# Changing a minibinder against a Comamonas fucosyltransferase

The surface our binder covers is a stretch of β-strands and adjoining loops, where aromatic rings lie among charged side chains. It belongs to a 4-alpha-L-fucosyltransferase from Comamonas, possibly a single domain of that protein.

Target sequence: MNTDIMRVEFSHHIDASEADAEGFYEYYYEYDIYRFTLGGLSLVVRSYSDTWEQASVLRLEEAGKSRPLQPKDLKMPLVQQAREHLQSLGKQELRWFNPRHARYDPL

Starting binder, 86 residues: QNLSEVERFSNVSEFLRALIRFLRKIGSFRVRLFSEEDGYRLVVDVDASRFSPEERRDVREAIKDYVQLFGSEYIKELEVRFYESQ

The two are predicted to dock like this:
């Protein structure tokens, strides 16, 4: 019997430039952050409001320290459970930040 | 050469070399580093002439995610700007 339950935390964010003198923004990004926690390890995921069916896994966090994912991490229970949760929300296009490639790769 | 001048500090210099390698995979860029009281302010200018609006978002955020992961010890403030090549 597994007594560990993944905790899901959700927050909504706006990342925008200052408006110019005419009230226009150079950029205006609206997104959600999901934080999935299992056994003291957290996975941070970002999903933009205007591409709601996509989500990008950003990093792993443990005890205040962060690192990128590596291909070997994809089999971790935390990542598997987070993927299932995101898919249950209709997020079909899952990606992860790969600093080696300077882009987001398919999960 | 699209590199800007860099203040020579051993730890921040290693980060900057790694950042430059990362940025070369994205495209054309300029990097400027400014010494502040408690760290550095980093400005990255990226040529956006080849990017759609969605690609510009991914590029801006990839640079921010990289600096958060690897540069947070040194970089107190990050600004990513786009320019159009002539």
């Amino acid at each position: 019997m597994n007594t560990d339950i993944m905790r899901v935390e959700f927050s909504h964010h706006i990342d925008a430039s200052e408006a110019d003198a005419e009230g226009f923004y150079e950029y205006y990004y609206e997104y959600d952050i999901y934080r999935f926690t299992l056994g003291g390890l957290s996975l941070v995921v970002r999903s933009y409001s205007d591409t709601w069916e996509q989500a990008s896994v950003l990093r792993l966090e443990e005890a205040g320290k962060s690192r990128p994912l590596q291909p070997k991490d994809l089999k971790m229970p935390l990542v598997q459970q987070a993927r299932e949760h995101l898919q249950s929300l209709g997020k079909q296009e899952l990606r992860w930040f790969n600093p080696r490639h300077a882009r987001y790769d398919p999960l | 050469q699209n590199l800007s001048e860099v203040e020579r500090f051993s730890n921040v210099s290693e980060f900057l070399r790694a950042l430059i390698r990362f940025l070369r995979k994205i495209g054309s860029f300029r990097v400027r580093l400014f010494s502040e009281e408690d760290g550095y302010r980093l400005v990255v200018d990226v040529d956006a002439s080849r990017f759609s609006p969605e690609e510009r978002r991914d590029v801006r955020e990839a640079i921010k995610d990289y600096v958060q992961l690897f540069g947070s010890e040194y970089i107190k403030e990050l600004e990513v700007r786009f320019y159009e090549s002539q």

The binder meets this surface mainly through its second and third helices. Each trial alters the best design so far, called the baseline, and is compared with it. All structures and binding effects here are computed estimates that still await experimental testing.

## Trial 1: R57Y and L69V

Q: In the binder's third helix, Arg57 lies against target Tyr29 and Tyr48, forms a salt bridge with Asp50 and hydrogen-bonds to Thr51. Leu69 touches target Arg59, Ser66, Arg67, Pro68 and Phe97. What would you anticipate from R57Y with L69V?

A: A large decline in predicted binding, with no reliable docking arrangement. Tyrosine cannot form the salt bridge and valine has less reach, so either could be responsible.

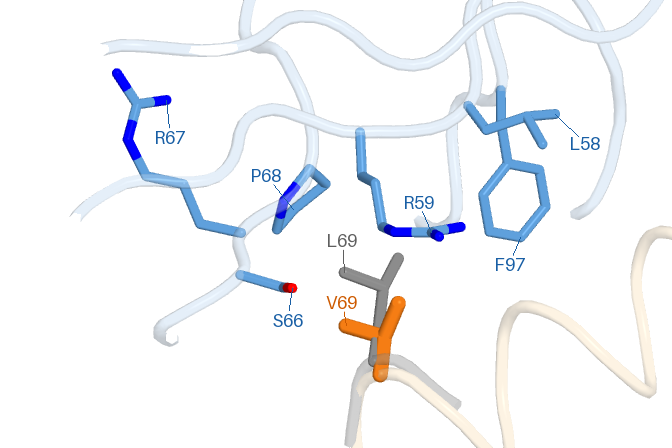
L69V overlaid on the baseline pose near target Arg59, Pro68 and Phe97, with the old side chain gray, the new one orange and target residues blue. Throughout, dashed lines are the polar contacts of just the one model drawn; the text goes by what most predictions agree on, which may be fewer bonds.

## Trial 2: R56L and E61K

Q: Binder Arg56 only grazes target Tyr29. Glu61 pairs with target Arg46 and hydrogen-bonds to Tyr48, but sits near the like-charged Asp15. Is R56L with E61K a downgrade?

A: Yes, a steep predicted downgrade, and the binder finds no convincing placement. Lysine probably faces repulsion from target Arg46, outweighing any attraction to Asp15.

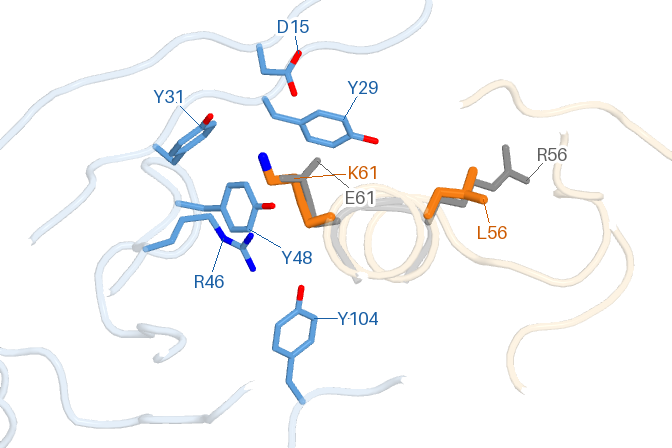
E61K and R56L, with target Asp15, Tyr29, Arg46 and Tyr48.

## Trial 3: E61K and A62S

Q: Next to binder Glu61, the partner of target Arg46, Ala62 rests on target Tyr104 and makes a backbone hydrogen bond to it. How do E61K and A62S affect the favourability of binding?

A: It goes down sharply in the prediction, and the pose is uncertain. Lysine at 61 is common to this trial and the previous one, strengthening the case against the charge reversal.

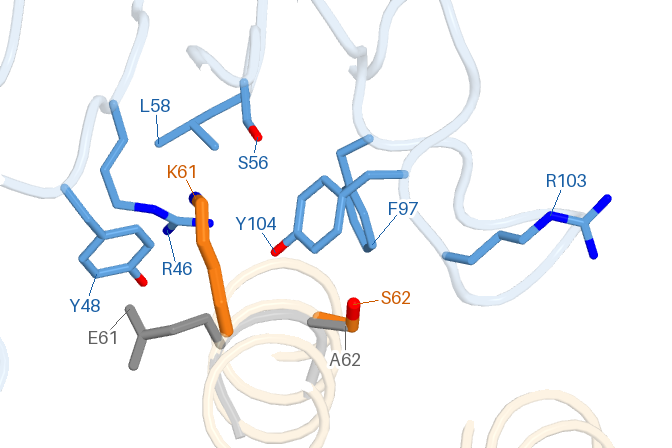
E61K and A62S overlaid on the baseline pose, with target Arg46, Tyr48 and Tyr104.

## Trial 4: Q68F and L69I

Q: Binder Gln68 hardly reaches target Arg59, while Leu69 fills the patch around target Pro68 and Phe97. What would you expect from Q68F with L69I?

A: A predicted improvement, and both changes enter the baseline. Phe68 lies against target Arg59, Ile69 keeps leucine's partners except Ser66, and binder Arg8 gains a hydrogen bond to the backbone of that serine. An aromatic ring suits arginine's flat, charged end, which may explain the gain, though neither change is tested alone.

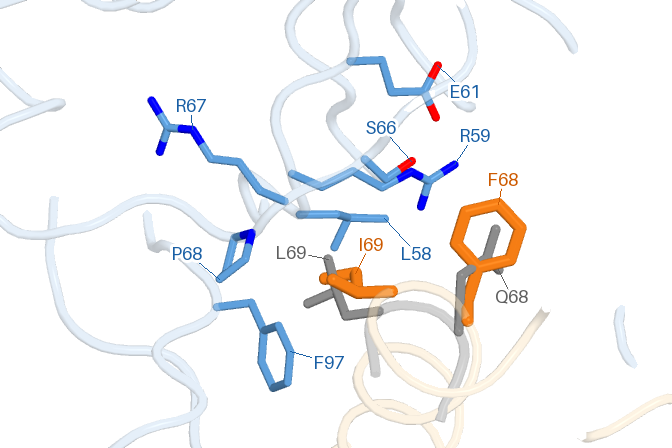
L69I and Q68F, with target Arg59, Arg67, Pro68 and Phe97.

## Trial 5: R8M and I69V

Q: Arg8, in the binder's first helix, bonds to the backbone of target Ser66. Ile69 touches target Arg59, Arg67, Pro68 and Phe97. Should R8M with I69V count as a downgrade?

A: Yes, a predicted downgrade. Met8 makes no lasting contact, and Val69 loses target Pro68 and Phe97. Valine seems too short to fill this patch.

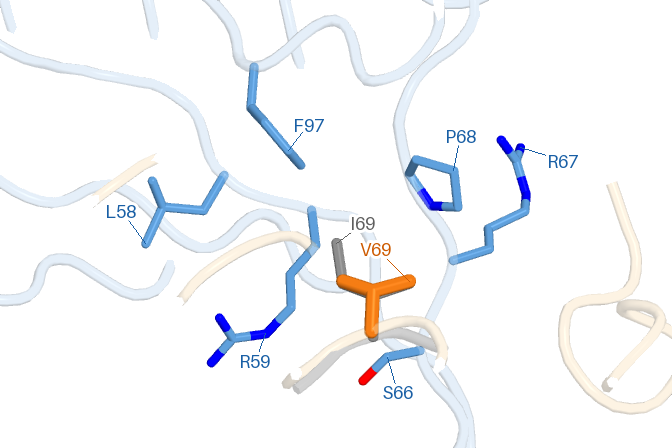
I69V, with target Arg59, Arg67, Pro68 and Phe97.

## Trial 6: R60N and I69F

Q: In the binder's third helix, Arg60 lies along target Tyr27 and Tyr29, and Ile69 sits by target Pro68 and Phe97. How does binding respond to R60N with I69F?

A: Its computed favourability drops a long way. Asn60 scarcely reaches target Tyr29, and binder Arg8 and Glu61 each lose a hydrogen bond. Phe69 retains isoleucine's partners and adds Ser66, so the shortening at 60 is the more visible suspect, although the ring may also strain the fit.

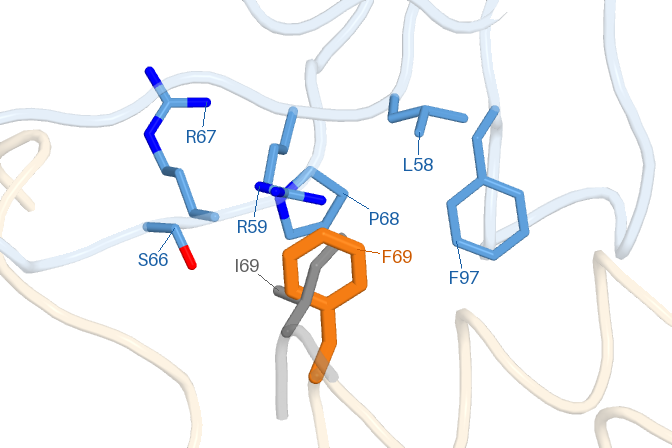
I69F, with target Arg59, Ser66, Pro68 and Phe97.

## Trial 7: F22L and D58Y

Q: Phe22, in the binder's second helix, covers target Phe97, Pro99 and Ala102. Asp58 pairs with target Arg95 and touches Tyr104. What do you anticipate from F22L with D58Y?

A: A decline in modelled binding. Leu22 shifts to target His101 and Ala102, and binder Lys25 and Ile26 lose hold of that loop. Tyr58 gives up the salt bridge for contacts with target Arg103 and Tyr104. New interactions from binder Val6 and Arg60 apparently cannot compensate.

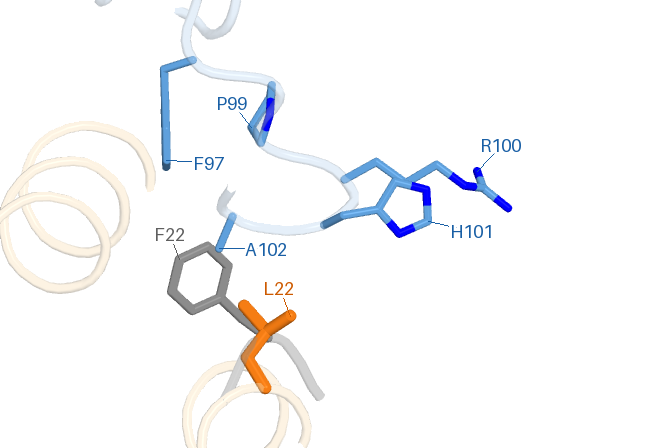
F22L, with target Phe97, Pro99, His101 and Ala102.

## Trial 8: F22I and R57L

Q: Binder Phe22 rests on target Phe97 and Pro99, while Arg57 engages target Asp50 and Thr51. Is F22I with R57L a step down?

A: Yes, a large predicted step down, leaving no dependable pose. Removing an aromatic ring and a salt bridge together probably weakens separate footholds at once.

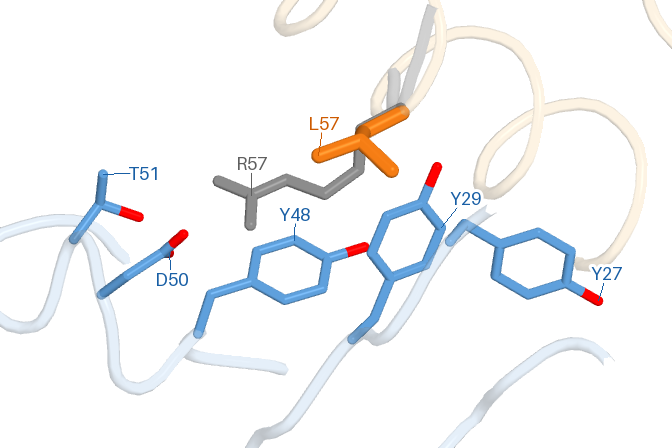
R57L overlaid on the baseline pose, with target Tyr29, Tyr48, Asp50 and Thr51.

## Trial 9: L3K and R8Y

Q: In the binder's first helix, Leu3 touches target Leu41, Glu62 and Arg67, and Arg8 bonds to the backbone of target Ser66. How do L3K and R8Y affect binding?

A: It is essentially unaffected in the prediction, and the baseline stays. Tyr8 preserves the hydrogen bond, while Lys3 merely brushes target Lys72. Leucine's contacts here appear dispensable.

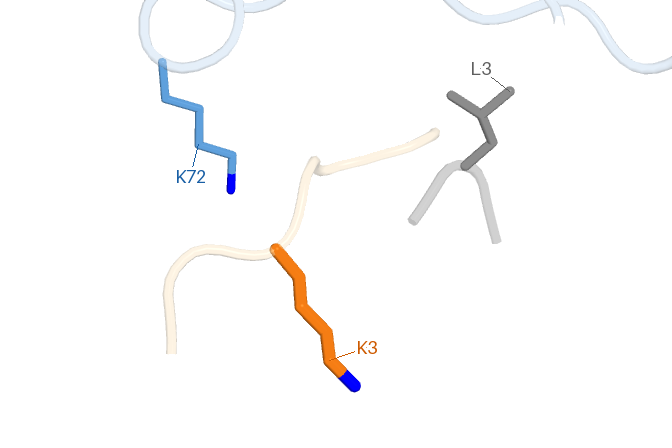
L3K near target Lys72, with the old binder laid onto the new pose.

## Trial 10: K25G and D58E

Q: Lys25, in the binder's second helix, touches target Arg100 and Ala102 and bonds to the Arg100 backbone. Asp58 meets target Arg95 and Tyr104. What would K25G with D58E do?

A: Predicted binding declines. Gly25 only skims target Ala102, and Glu58 keeps the salt bridge but leaves Tyr104. Binder Ile26 also loses target Ala102, and Arg57 its bond to Thr51. Glycine offers no side chain and tends to loosen helices, which may contribute.

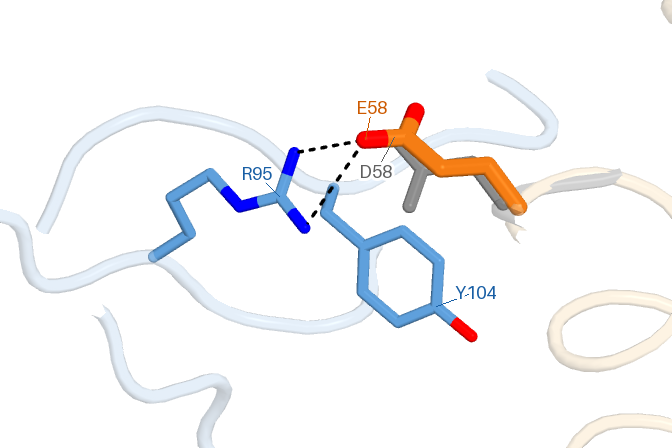
D58E, with target Arg95 and Tyr104.

## Trial 11: K25W and F70M

Q: Binder Lys25 holds the target backbone at Arg100, and Phe70, in the third helix, sits against target Pro68 and Pro99. Is K25W with F70M a downgrade?

A: Yes, a severe one by prediction, with no settled binding position. Tryptophan may crowd the target loop, and methionine lacks the flat face that suits proline rings.

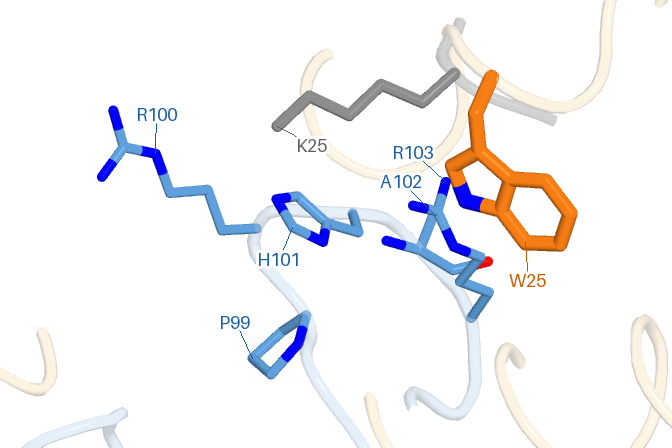
K25W overlaid on the baseline pose, with target Pro99, Arg100 and Ala102.

## Trial 12: K25G and F68S

Q: Binder Lys25 reaches target Arg100 and Ala102, and Phe68 leans on target Arg59. What happens to binding with K25G and F68S?

A: Its modelled favourability falls greatly, and docking becomes uncertain. K25G costs less when paired with D58E, which suggests that losing the ring at 68 adds real damage.

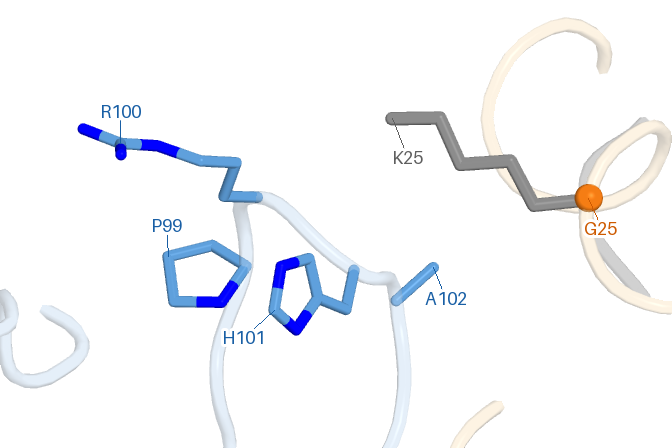
K25G, with target Arg100, His101 and Ala102.

## Trial 13: E61R and Y66W

Q: Binder Glu61 pairs with target Arg46 amid Tyr29, Tyr48 and Tyr104. Further along the helix, Tyr66 touches target Phe97 and Pro99. What would you anticipate from E61R with Y66W?

A: A large predicted decline, without a trustworthy pose. Arginine, like lysine, would bring positive charge up to target Arg46. That likely clash leaves us unable to judge the tryptophan.

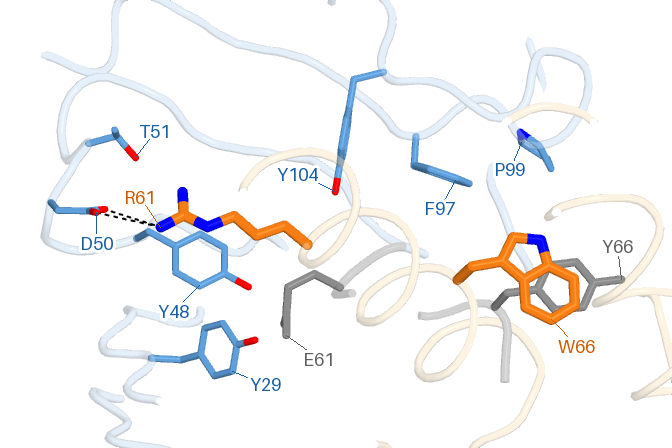
E61R and Y66W, with target Tyr48, Phe97, Pro99 and Tyr104.

## Trial 14: L3E and A62L

Q: Binder Leu3 touches target Leu41, Glu62 and Arg67, and Ala62 sits on target Tyr104. Does L3E with A62L rank as a downgrade?

A: No, the prediction is a lateral move, and neither change is kept. Leu62 keeps the backbone bond and additionally reaches target Phe97, Ala102 and Arg103. Glu3 has no steady partner, and binder Arg8 loses its hydrogen bond. Gains and losses may cancel, or both may matter little.

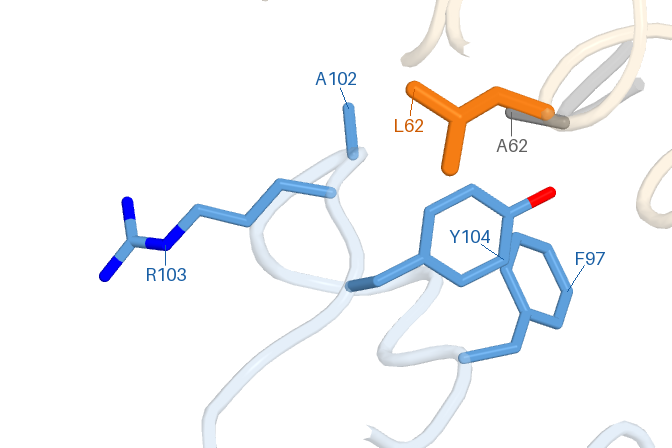
A62L, with target Phe97, Ala102, Arg103 and Tyr104.

## Trial 15: N2D and E61D

Q: Asn2, in the binder's opening loop, has no regular target contact. Glu61 pairs with target Arg46 but lies near the negative Asp15. How do N2D and E61D affect the favourability of binding?

A: It goes up in the prediction, and both changes join the baseline. Asp2 remains free of the target. Asp61 keeps the salt bridge and the bonds to target Tyr48 and Tyr104, and is no longer close to Asp15. Binder Arg60 now pairs with that aspartate and leaves target Tyr27. The shorter acid plausibly preserves attraction while easing repulsion, though N2D could contribute.

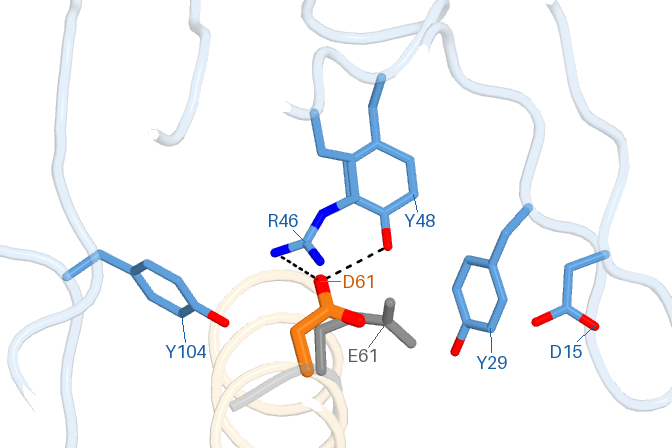
E61D, with target Asp15, Arg46, Tyr48 and Tyr104.

## Trial 16: K25W and R60W

Q: Binder Lys25 bonds to the backbone of target Arg100, while Arg60 pairs with target Asp15 and touches Tyr29. What do you expect from K25W with R60W?

A: A large decline in computed binding, and no clear docking position. Bulky, neutral rings replace flexible, positive side chains, probably sacrificing both polar links.

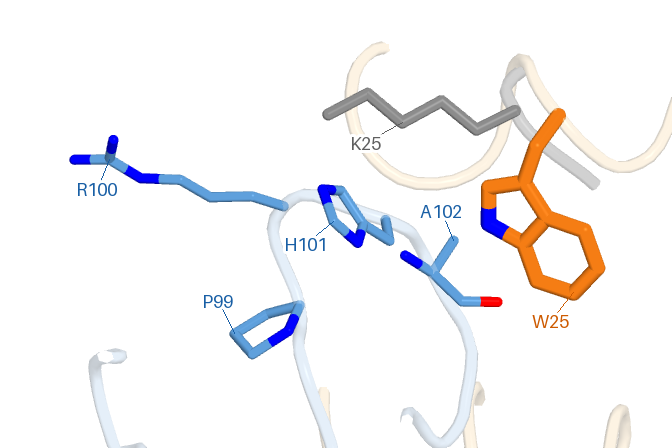
K25W overlaid on the baseline pose, with target Arg100, His101 and Ala102.

## Trial 17: F22H and E54K

Q: Binder Phe22 covers target Phe97, Pro99 and Ala102, whereas Glu54, in the third helix, has no consistent partner. Is F22H with E54K a downgrade?

A: Yes, a major predicted downgrade. Lys54 just brushes target Thr51 and Gln54. His22 moves to target His101 and Ala102, and binder Lys25 and Ile26 release the loop. Leucine gives the same pattern, suggesting that phenylalanine's large nonpolar ring positions the second helix.

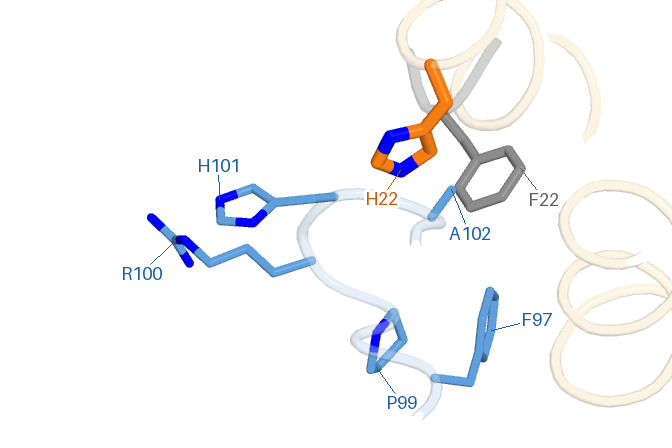
F22H, with target Phe97, Pro99, His101 and Ala102.

## Trial 18: A62L and F70Y

Q: Binder Ala62 rests on target Tyr104, and Phe70 on target Pro68 and Pro99. How does binding respond to A62L with F70Y?

A: It is predicted to be about the same, so the baseline stands. Tyr70 keeps both prolines, and Leu62 again spreads to target Phe97, Ala102 and Arg103, while binder Ile26 loses Ala102. Both positions seem tolerant of these changes, but added contact brings no evident gain.

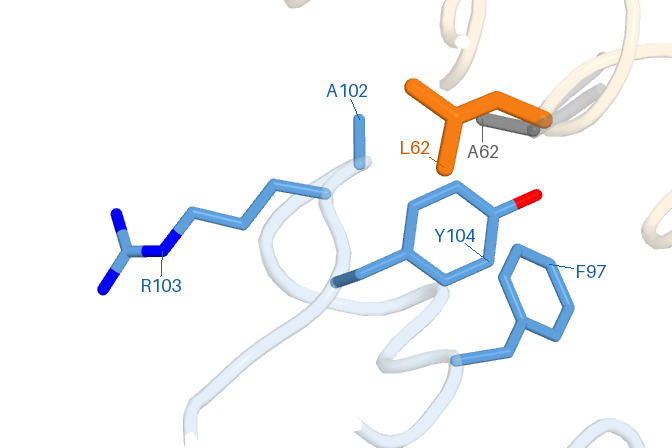
A62L, with target Phe97, Ala102, Arg103 and Tyr104.

## Trial 19: F22M and R57E

Q: Binder Phe22 lies on target Phe97 and Pro99, and Arg57 pairs with target Asp50. What would you anticipate from F22M with R57E?

A: A steep predicted decline, with the binder's placement unresolved. Glutamate would likely repel target Asp50, while methionine gives up the ring at 22.

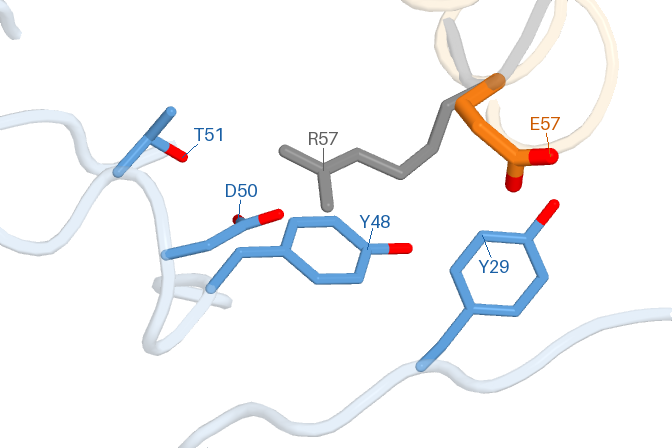
R57E overlaid on the baseline pose, with target Tyr29, Tyr48, Asp50 and Thr51.

## The final design

The best design comes from trial 15 and carries N2D, E61D, Q68F and L69I. It is predicted to bind far better than the starting binder, with a confidently modelled interface.

Final binder: QDLSEVERFSNVSEFLRALIRFLRKIGSFRVRLFSEEDGYRLVVDVDASRFSPEERRDVRDAIKDYVFIFGSEYIKELEVRFYESQ

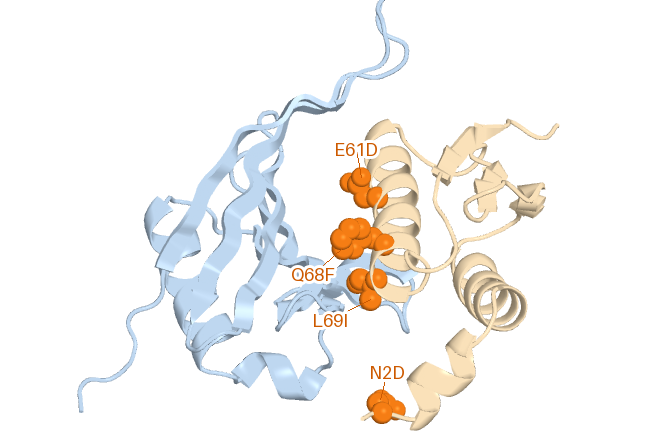
The final complex, with the target pale blue, the binder pale orange and side chains that differ from the start as orange spheres.

## What this target wants

Because the changes come in pairs, preferences at single positions remain inferences. The predictions favor a third helix whose charges complement the target's: Arg57 facing target Asp50, Asp58 facing Arg95, Arg60 facing Asp15, and a short acid at 61 facing Arg46. Binder Lys64 and Asp65, never varied, add salt bridges to target Asp15 and Arg46.

Beside that charged region, they favor nonpolar cover: Phe68 on target Arg59, Ile69 reaching target Pro68 and Phe97, and phenylalanine or tyrosine at 70 against the prolines. Binder Phe22 and Tyr66 cover target Phe97 and Pro99, while Lys25 holds the neighbouring loop's backbone. Binder positions 3, 8 and 62 look more forgiving.

The predictions argue against positive charge at binder position 61, replacing Arg57, Arg60 or Phe22, glycine or tryptophan at 25, and shrinking the side chains at 68 or 69.